# Side-chain changes in a minibinder against a CarD-like protein

An arginine on one of the target's helices stood out at this site, ringed in the starting model by acidic side chains from the binder. The target was a CarD-like/TRCF RNAP-interacting domain-containing protein from unclassified Acidobacteriota, and the binder was an 84-residue helical miniprotein. All structures and outcomes here were computed, and none was measured.

Target sequence: MEIKEFKIGDKVVYPNHGLGVIEQIEKRATGDRMEEFLTLRIVANDSTVMVPRSNTANVGLRRVVTKKEVEEVFDVLKDTKITLYDDWKGRFQENSDKMRTGSITEVARVFKSLSHLALQKNLSYRERRMLDKAKYLIVSEIAEVERLPIDQVEAKIDRAVARGIKQVRDR

Starting binder: SREILERAYDAAERLYEAVKKGNDAKIKELASELNDLFDEYMEETQTDVFDDAENFLFDISKGNAAFKYLIAQSIRDRIAEELQ

A model of the two together, with the target as the first chain:
Amino acid sequence: MEIKEFKIGDKVVYPNHGLGVIEQIEKRATGDRMEEFLTLRIVANDSTVMVPRSNTANVGLRRVVTKKEVEEVFDVLKDTKITLYDDWKGRFQENSDKMRTGSITEVARVFKSLSHLALQKNLSYRERRMLDKAKYLIVSEIAEVERLPIDQVEAKIDRAVARGIKQVRDR
Amino acid sequence: SREILERAYDAAERLYEAVKKGNDAKIKELASELNDLFDEYMEETQTDVFDDAENFLFDISKGNAAFKYLIAQSIRDRIAEELQ
């Protein structure tokens, strides 16, 4: 549990944007008032994002997860329970909602669900983008927490998902 | 694809005006319209150039006035960059 203020150099996660580093904290004029803004460097694309300090909680800005939470991600991936909708609209909306929670385990559920679906049919372009995004989000944060190379974490993630899918098919 | 961007820019300008007026219902409506246009453009061009814009649009209704202005301005600027 982190109760300290965000500060320059902190590694954070902005939901659906991914892992970032706080590079700057400064006051800026916005309309009639001065507000403190955090400038984040997003690791994925080296872009910058500015968030008012007063809005960090509202957008779900958080520090990286714990190693225990990483274990929960792997539990989710290995779990045999998969919910699939036939209706594309309902499926896409539910997955979008999960992605926007900023919860690493909910993102893992999206990754698992879409990975399973991809074995059965071609994903739409939007679904493929979401699948790729979900994978990137969990791999990059876990790699940061575990201090492991991206490719090693990716291999672990792929094996965990494959194991869960195989167990469903074998039952 | 240029037609999609021109429609998006028009919607982004209307979004900026809705933010100035504090019209939250219109902000939500225009954010939805922009997301649809961004999805159409990205599917047609097979790119992800507006993924970040869509994420910011999701956050716009949660934001205070400062954040809403920042998002609206950023959206308009991003579309203008793509139009060049």
């Amino acid at each position: 549990m982190e109760i300290k203020e965000f500060k320059i150099g902190d590694k954070v996660v902005y939901p659906n944007h991914g892992l970032g580093v706080i590079e700057q904290i400064e006051k800026r004029a916005t309309g009639d008032r001065m507000e403190e803004f955090l400038t984040l460097r997003i690791v994925a694309n080296d872009s910058t994002v500015m968030v008012p300090r007063s809005n960090t909680a509202n957008v779900g800005l958080r520090r990286v997860v714990t190693k225990k939470e990483v274990e929960e991600v792997f539990d989710v991936l290995k779990d045999t329970k998969i919910t699939l909708y036939d209706d594309w609209k309902g499926r896409f909306q539910e997955n979008s909602d999960k992605m926007r929670t900023g919860s690493i385990t909910e993102v893992a559920r999206v990754f698992k669900s879409l990975s399973h679906l991809a074995l059965q049919k071609n994903l739409s372009y939007r679904e493929r983008r979401m699948l790729d995004k979900a994978k990137y989000l969990i791999v990059s944060e876990i790699a940061e927490v575990e201090r492991l190379p991206i490719d090693q974490v990716e291999a672990k993630i792929d094996r965990a998902v494959a194991r869960g899918i195989k167990q469903v098919r074998d039952r | 694809s240029r037609e999609i961007l021109e429609r998006a820019y028009d919607a982004a300008e209307r979004l900026y005006e809705a933010v100035k007026k504090g019209n939250d219902a219109k902000i939500k409506e225009l954010a939805s319209e922009l997301n649809d246009l961004f999805d159409e453009y990205m599917e047609e061009t097979q790119t992800d150039v507006f993924d970040d814009a869509e994420n910011f649009l999701f956050d716009i209704s949660k934001g205070n006035a400062a954040f809403k202005y920042l998002i609206a301005q950023s959206i308009r600027d991003r579309i203008a960059e793509e139009l060049q």

That arginine, target Arg129, formed salt bridges with binder Asp39, Asp51 and Glu54. The binder's third helix ran past target Tyr14, His17 and Arg100, and its fourth lay against target Phe37, Met50 and Pro52. Each trial changed the incumbent, meaning the best design so far.

Trial 1. Changing binder tyrosine 16 to valine seemed to do nothing to predicted binding. Neither side chain made lasting contact with the target from this position in the first helix. The starting design remained the incumbent.

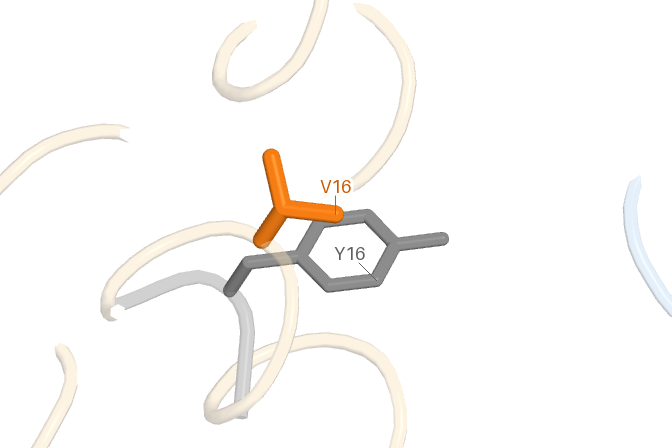
Tyrosine 16 to valine, with the old side chain gray and the new one orange; target residues, blue in the close-ups, are too distant to be drawn here. Dashes in these pictures mark polar contacts in a single prediction; a bond that most other predictions lack is treated as absent in the text.

Trial 2. Changing aspartate 51 to arginine, asparagine 55 to glycine, phenylalanine 58 to tyrosine and leucine 70 to isoleucine appeared to impair predicted binding severely. The variant could not be placed reliably on the target. A positive charge replacing a partner of target Arg129 was one suspect, and glycine removed the side chain that had hydrogen-bonded to target Asn16 and Arg100.

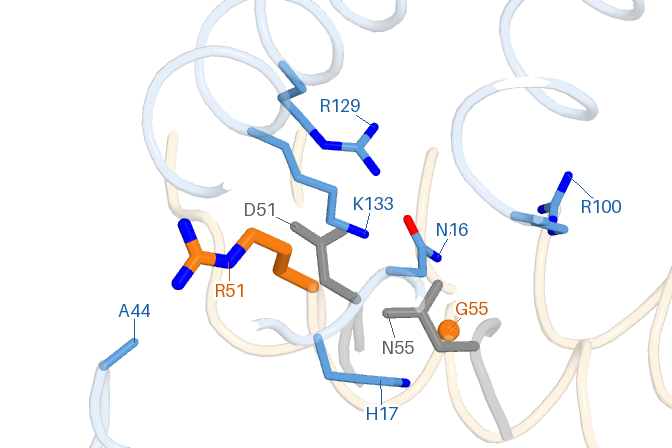
Asparagine 55 to glycine and aspartate 51 to arginine, with target Asn16, His17, Arg100 and Arg129.

Trial 3. With aspartate 39 changed to threonine, glutamate 54 to lysine, phenylalanine 58 to arginine and lysine 62 to tyrosine, predicted binding suffered badly. No dependable complex emerged. The set removed acidic partners of target Arg126 and Arg129 and added positive charge near target Arg129 and Arg100, so repulsion was a plausible cause.

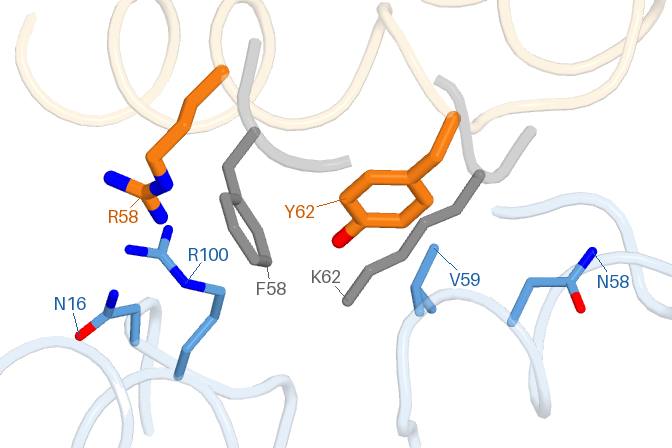
Lysine 62 to tyrosine and phenylalanine 58 to arginine, with target Asn58, Val59 and Arg100.

Trial 4. The binder bearing glutamate 43 to aspartate, glutamine 46 to tyrosine, glutamate 54 to leucine and alanine 66 to glutamine was predicted to engage the target far less tightly than the incumbent. Its position was uncertain. Leucine could not keep the salt bridge to target Arg129, while the other changes altered residues resting against target Tyr125 and Thr30. Any of them might have contributed.

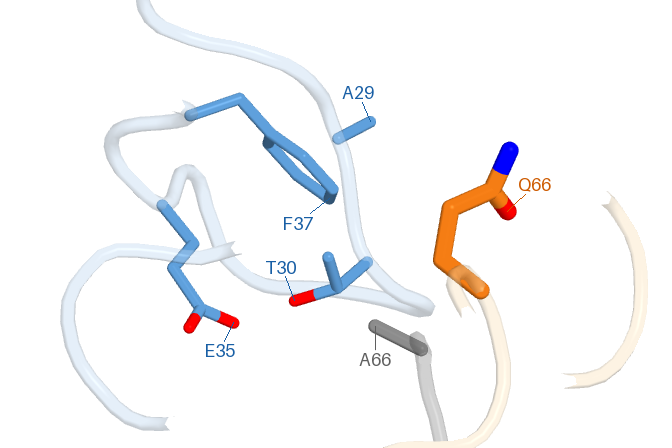
Alanine 66 to glutamine, with target Thr30, Glu35 and Phe37.

Trial 5. With phenylalanine 58 changed to aspartate, serine 61 to lysine, lysine 62 to tyrosine and phenylalanine 67 to methionine, the modelled binder appeared to bind more tightly. Binder Tyr62 lay against target Asn58 and Arg100, and its backbone hydrogen bond moved from target Asn58 to target Asn55. Binder Met67 kept the phenylalanine's contacts with target Pro52 and Val59. Binder Asp58 only grazed target Arg100, and position 61 still made no lasting contact.

Nearby, binder Asp59 gained a salt bridge to target Arg100 and a hydrogen bond to target His17, and binder Asn55 reached target Lys133. Better charge matching may have helped, though no single change could be credited. All four were carried forward.

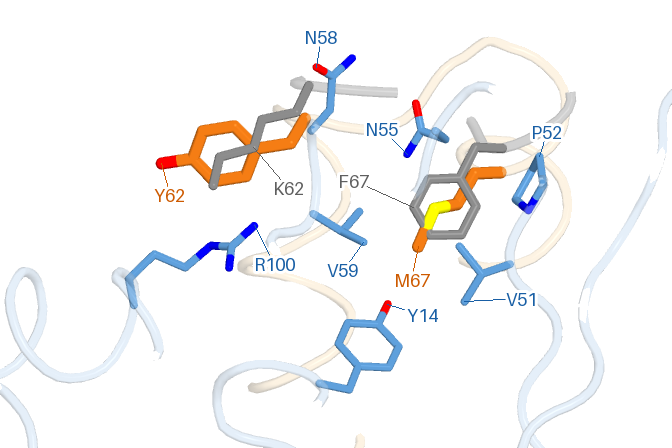
Phenylalanine 67 to methionine and lysine 62 to tyrosine, with target Pro52, Asn55, Asn58, Val59 and Arg100.

Trial 6. Changing glutamine 46 to isoleucine, phenylalanine 56 to serine, asparagine 64 to tyrosine and methionine 67 to isoleucine seemed to hurt predicted binding greatly. No trustworthy arrangement was found. Serine removed the ring lying against target His17 and Val49, and tyrosine put bulk where a compact amide had hydrogen-bonded to target Ser54, but the effects could not be separated.

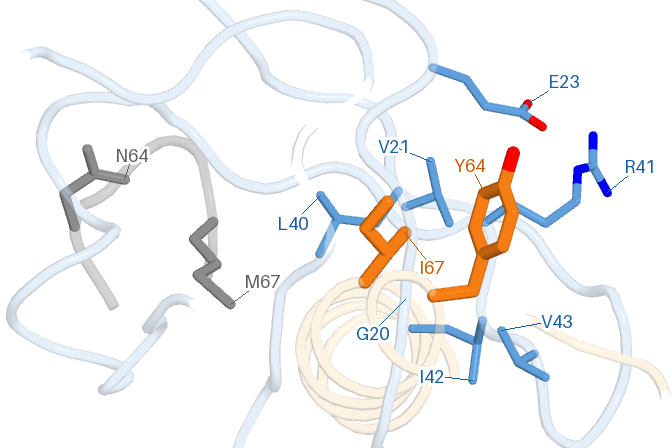
Methionine 67 to isoleucine and asparagine 64 to tyrosine, with the variant laid onto the earlier design's pose and target Val21, Glu23, Leu40 and Arg41 drawn.

Trial 7. Aspartate 52 to phenylalanine appeared to impair predicted binding severely. The ring settled against target His17 and Asn45, which the aspartate had only brushed. However, binder Asp59 lost its hydrogen bond to His17, binder Tyr62 lost its bond to target Asn55, and binder Gln46 left target Tyr125. The bulk probably disturbed the wider fit.

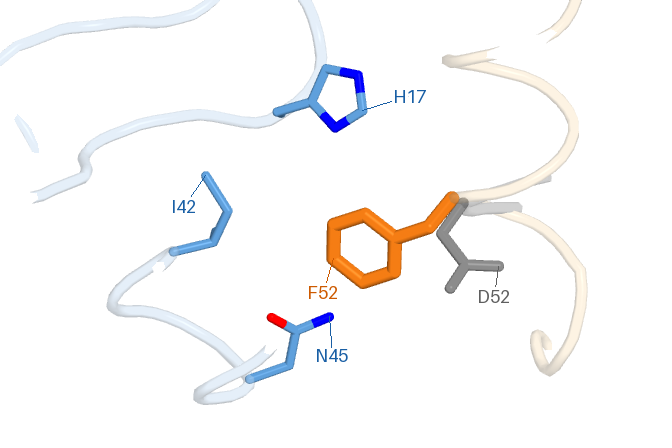
Aspartate 52 to phenylalanine, with target His17, Ile42 and Asn45.

Trial 8. On changing phenylalanine 56 to methionine, predicted binding was essentially unaffected. The ring had rested against target His17 and Val49, whereas methionine only skimmed His17. Those ring contacts were apparently dispensable, at least with another sizeable nonpolar side chain in place. The incumbent kept its phenylalanine.

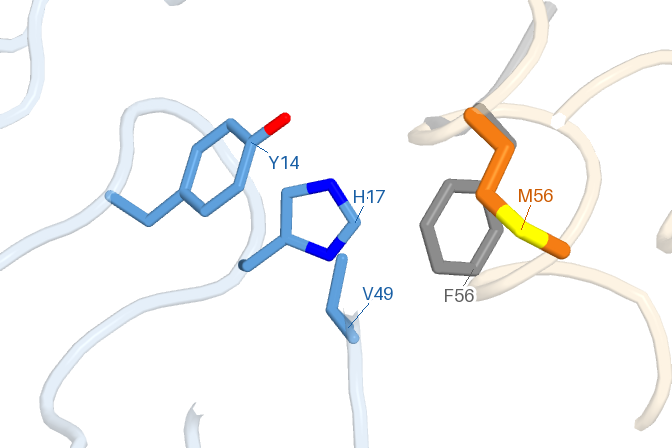
Phenylalanine 56 to methionine, with target Tyr14, His17 and Val49.

Trial 9. The binder bearing methionine 67 to glutamate was predicted to engage the target far less tightly than the incumbent. Glutamate still met target Pro52 and gained a hydrogen bond to target Asn55, but it no longer reached target Val59. Binder Asn64 also lost its backbone bond to target Asn55. Burying a carboxylate against this nonpolar patch probably cost more than the new bond returned.

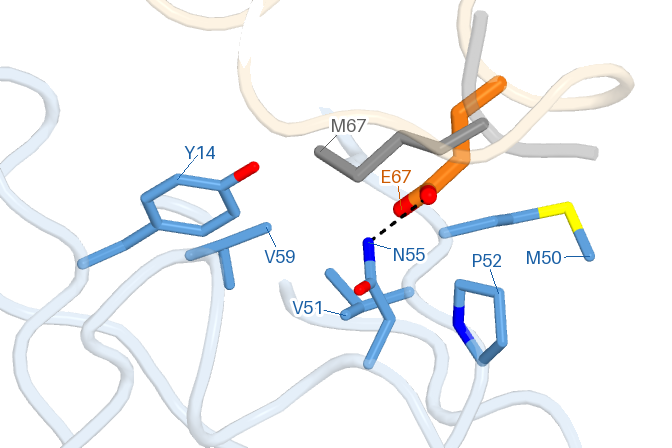
Methionine 67 to glutamate, with target Pro52, Asn55 and Val59.

Trial 10. With glutamate 43 changed to lysine, phenylalanine 56 to leucine, asparagine 64 to proline and alanine 66 to valine, the modelled binder appeared to bind much less tightly. Each new residue did less than the old: lysine left target Tyr125, leucine lost target Val49, proline gave up the hydrogen bonds to target Ser54 and Asn55, and valine lost target Thr30. New salt bridges to target Arg100 and Arg126 evidently did not compensate.

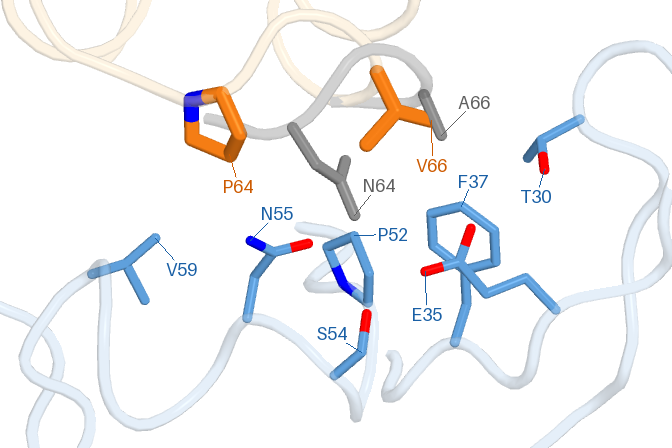
Asparagine 64 to proline and alanine 66 to valine, with target Thr30, Phe37, Ser54 and Asn55.

Trial 11. Asparagine 64 to proline, alone, seemed to hurt predicted binding, though less than the preceding set. Proline fitted against target Pro52, Asn55 and Val59, but it has neither a side-chain amide nor a backbone NH, and this binder loop's hydrogen bonds to target Ser54 and Asn55 disappeared. The binder's distant second helix also lost contacts with target Tyr125, Arg126 and Arg129, suggesting a shift of the whole binder.

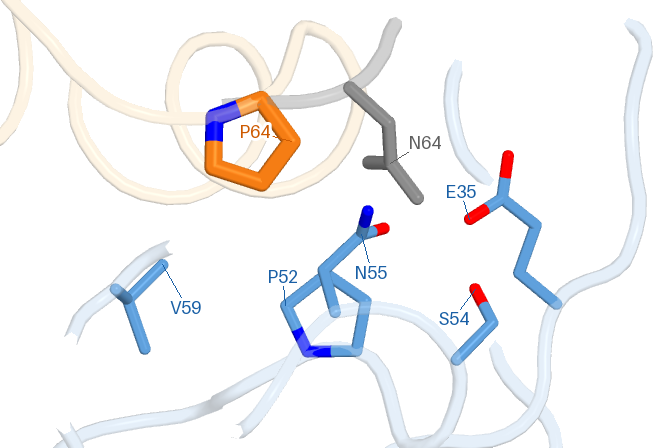
Asparagine 64 to proline, with target Pro52, Ser54, Asn55 and Val59.

Trial 12. Changing glutamine 46 to glutamate, aspartate 51 to leucine, asparagine 55 to glutamine and tyrosine 62 to methionine appeared to weaken predicted binding greatly. The binding geometry was unresolved. Leucine removed a partner of target Arg129, and the longer glutamine may have fitted poorly among target Asn16, His17 and Lys133, but neither was tested alone.

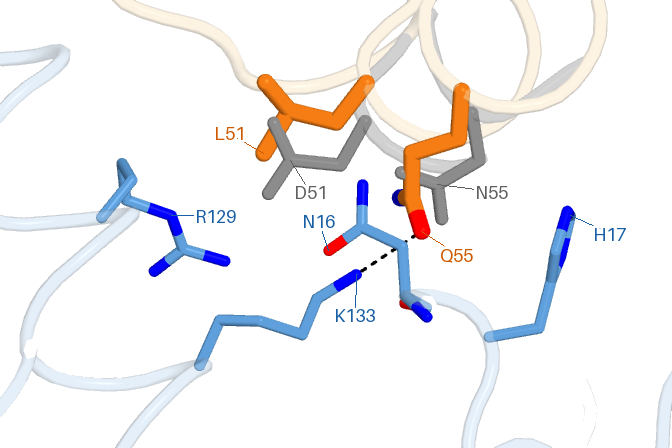
Asparagine 55 to glutamine and aspartate 51 to leucine, with target Asn16, His17, Arg129 and Lys133.

Trial 13. On changing serine 74 to arginine, predicted binding improved. Serine, in the binder's fourth helix, had made no lasting contact, whereas arginine reached a target strand and hydrogen-bonded to the backbone of Thr48. A long donor suits an exposed backbone carbonyl, which probably explained the gain. Binder Asp58 also formed a salt bridge with target Arg100, while binder Tyr62 slipped off target Asn58. This variant became the incumbent.

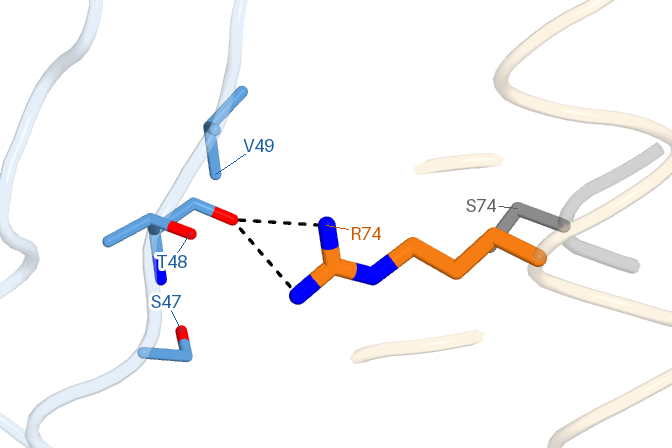
Serine 74 to arginine, with target Ser47, Thr48 and Val49.

Trial 14. The binder bearing lysine 21 to arginine, glycine 63 to histidine, asparagine 64 to proline and leucine 70 to methionine was predicted to engage the target far less tightly than the incumbent. Position 21 stayed out of contact, and histidine added hydrogen bonds to target Tyr14 and Asn55. Proline, however, lost the asparagine's bonds to target Glu35 and Asn55, and methionine kept target Met50 but left Phe37. The loop was a likely source of trouble, given trial 11.

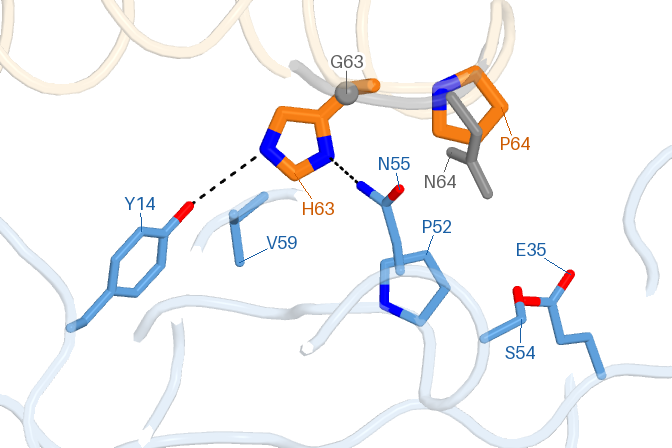
Asparagine 64 to proline and glycine 63 to histidine, with target Tyr14, Glu35, Asn55 and Val59.

Trial 15. With only glycine 63 changed to histidine, the modelled binder appeared to bind much less tightly. Where glycine had scarcely met the target, histidine hydrogen-bonded to target Asn55 and leaned on Val59. Neighbouring binder Asn64, though, lost its hold on target Pro52 and Asn55. Glycine probably allowed a loop shape that histidine could not.

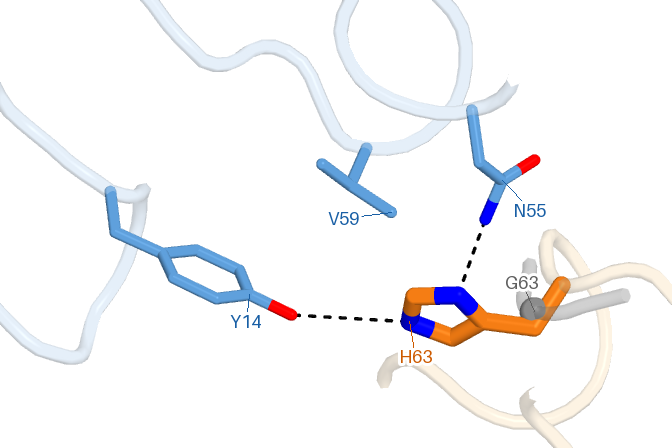
Glycine 63 to histidine, with target Tyr14, Asn55 and Val59.

Trial 16. Aspartate 52 to phenylalanine, now in the incumbent carrying Arg74, seemed to hurt predicted binding greatly. This time the ring found no lasting partner, and binder Asp39, Met42 and Glu43 lost their packing against target Arg126, Arg129 and Tyr125, respectively. As in trial 7, the losses lay elsewhere, consistent with a disturbed overall fit.

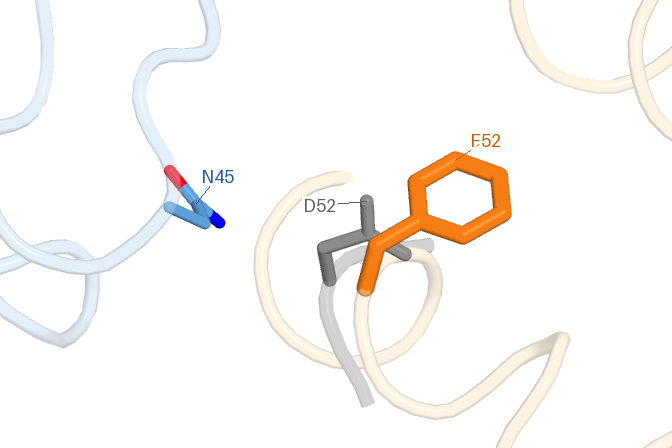
Aspartate 52 to phenylalanine, with target Asn45.

Trial 17. Changing glutamate 43 to valine, glutamate 54 to glutamine, phenylalanine 56 to tyrosine and aspartate 59 to glutamate appeared to impair predicted binding severely. The variant had no reliable placement. Glutamine neutralised a partner of target Arg129, and lengthening binder Asp59 may have upset its bonds to target Tyr14, His17 and Arg100, though the cause remained open.

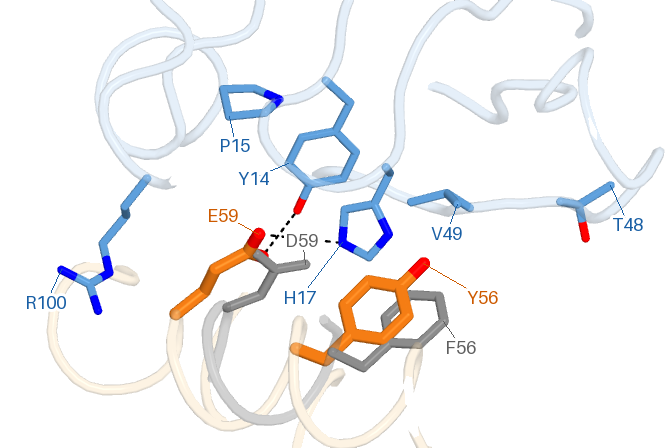
Aspartate 59 to glutamate and phenylalanine 56 to tyrosine, with target Tyr14, His17, Val49 and Arg100.

Trial 18. On changing asparagine 64 to glutamine, predicted binding suffered badly. Glutamine hydrogen-bonded to target Ser54 and still touched target Asn55, but lost the bond to Glu35, the backbone bond to Asn55 and the contact with Pro52. Since the amide was retained, length and loop geometry probably mattered.

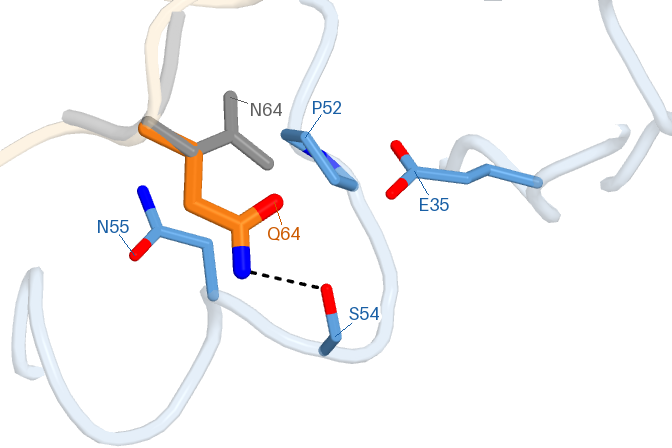
Asparagine 64 to glutamine, with target Glu35, Pro52, Ser54 and Asn55.

The best design was the incumbent from trial 13, carrying Asp58, Lys61, Tyr62, Met67 and Arg74. It was predicted to bind far better than the starting design, with a confidently modelled interface.

Final binder: SREILERAYDAAERLYEAVKKGNDAKIKELASELNDLFDEYMEETQTDVFDDAENFLDDIKYGNAAMKYLIAQRIRDRIAEELQ

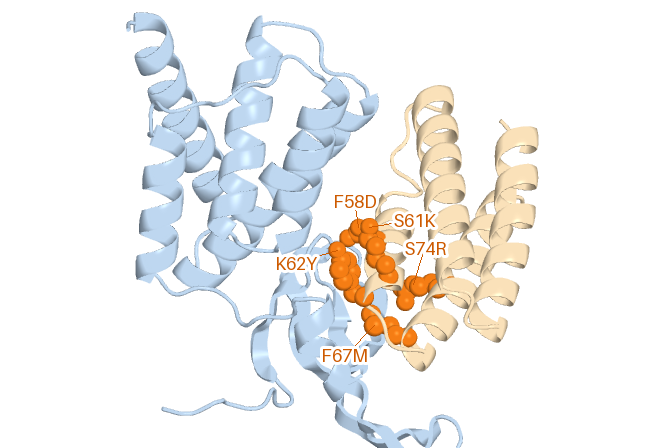
The final complex, with the target pale blue, the binder pale orange and side chains that differ from the start as orange spheres.

Against this target, the predictions favored acidic binder residues at 39, 51 and 54, facing target Arg126 and Arg129, and at 58 and 59, facing target Arg100. Binder Asn55 and Asp59 supplied hydrogen bonds around target Tyr14, Asn16 and His17, and binder Tyr62 lay across target Val59 and Arg100. The evidence for these positions came from contacts and grouped changes, so their individual worth remained uncertain.

Single changes gave firmer guidance. The predictions favored a compact Gly63–Asn64 binder loop beside target Asn55, a nonpolar side chain at 67 against target Pro52 and Val59, and a long donor at 74 reaching the backbone of target Thr48. Position 56 accepted phenylalanine or methionine. They argued against an aromatic ring at 52, histidine at 63, proline or glutamine at 64 and a carboxylate at 67. Several of those made new contacts of their own, yet were predicted to bind worse as established ones were lost.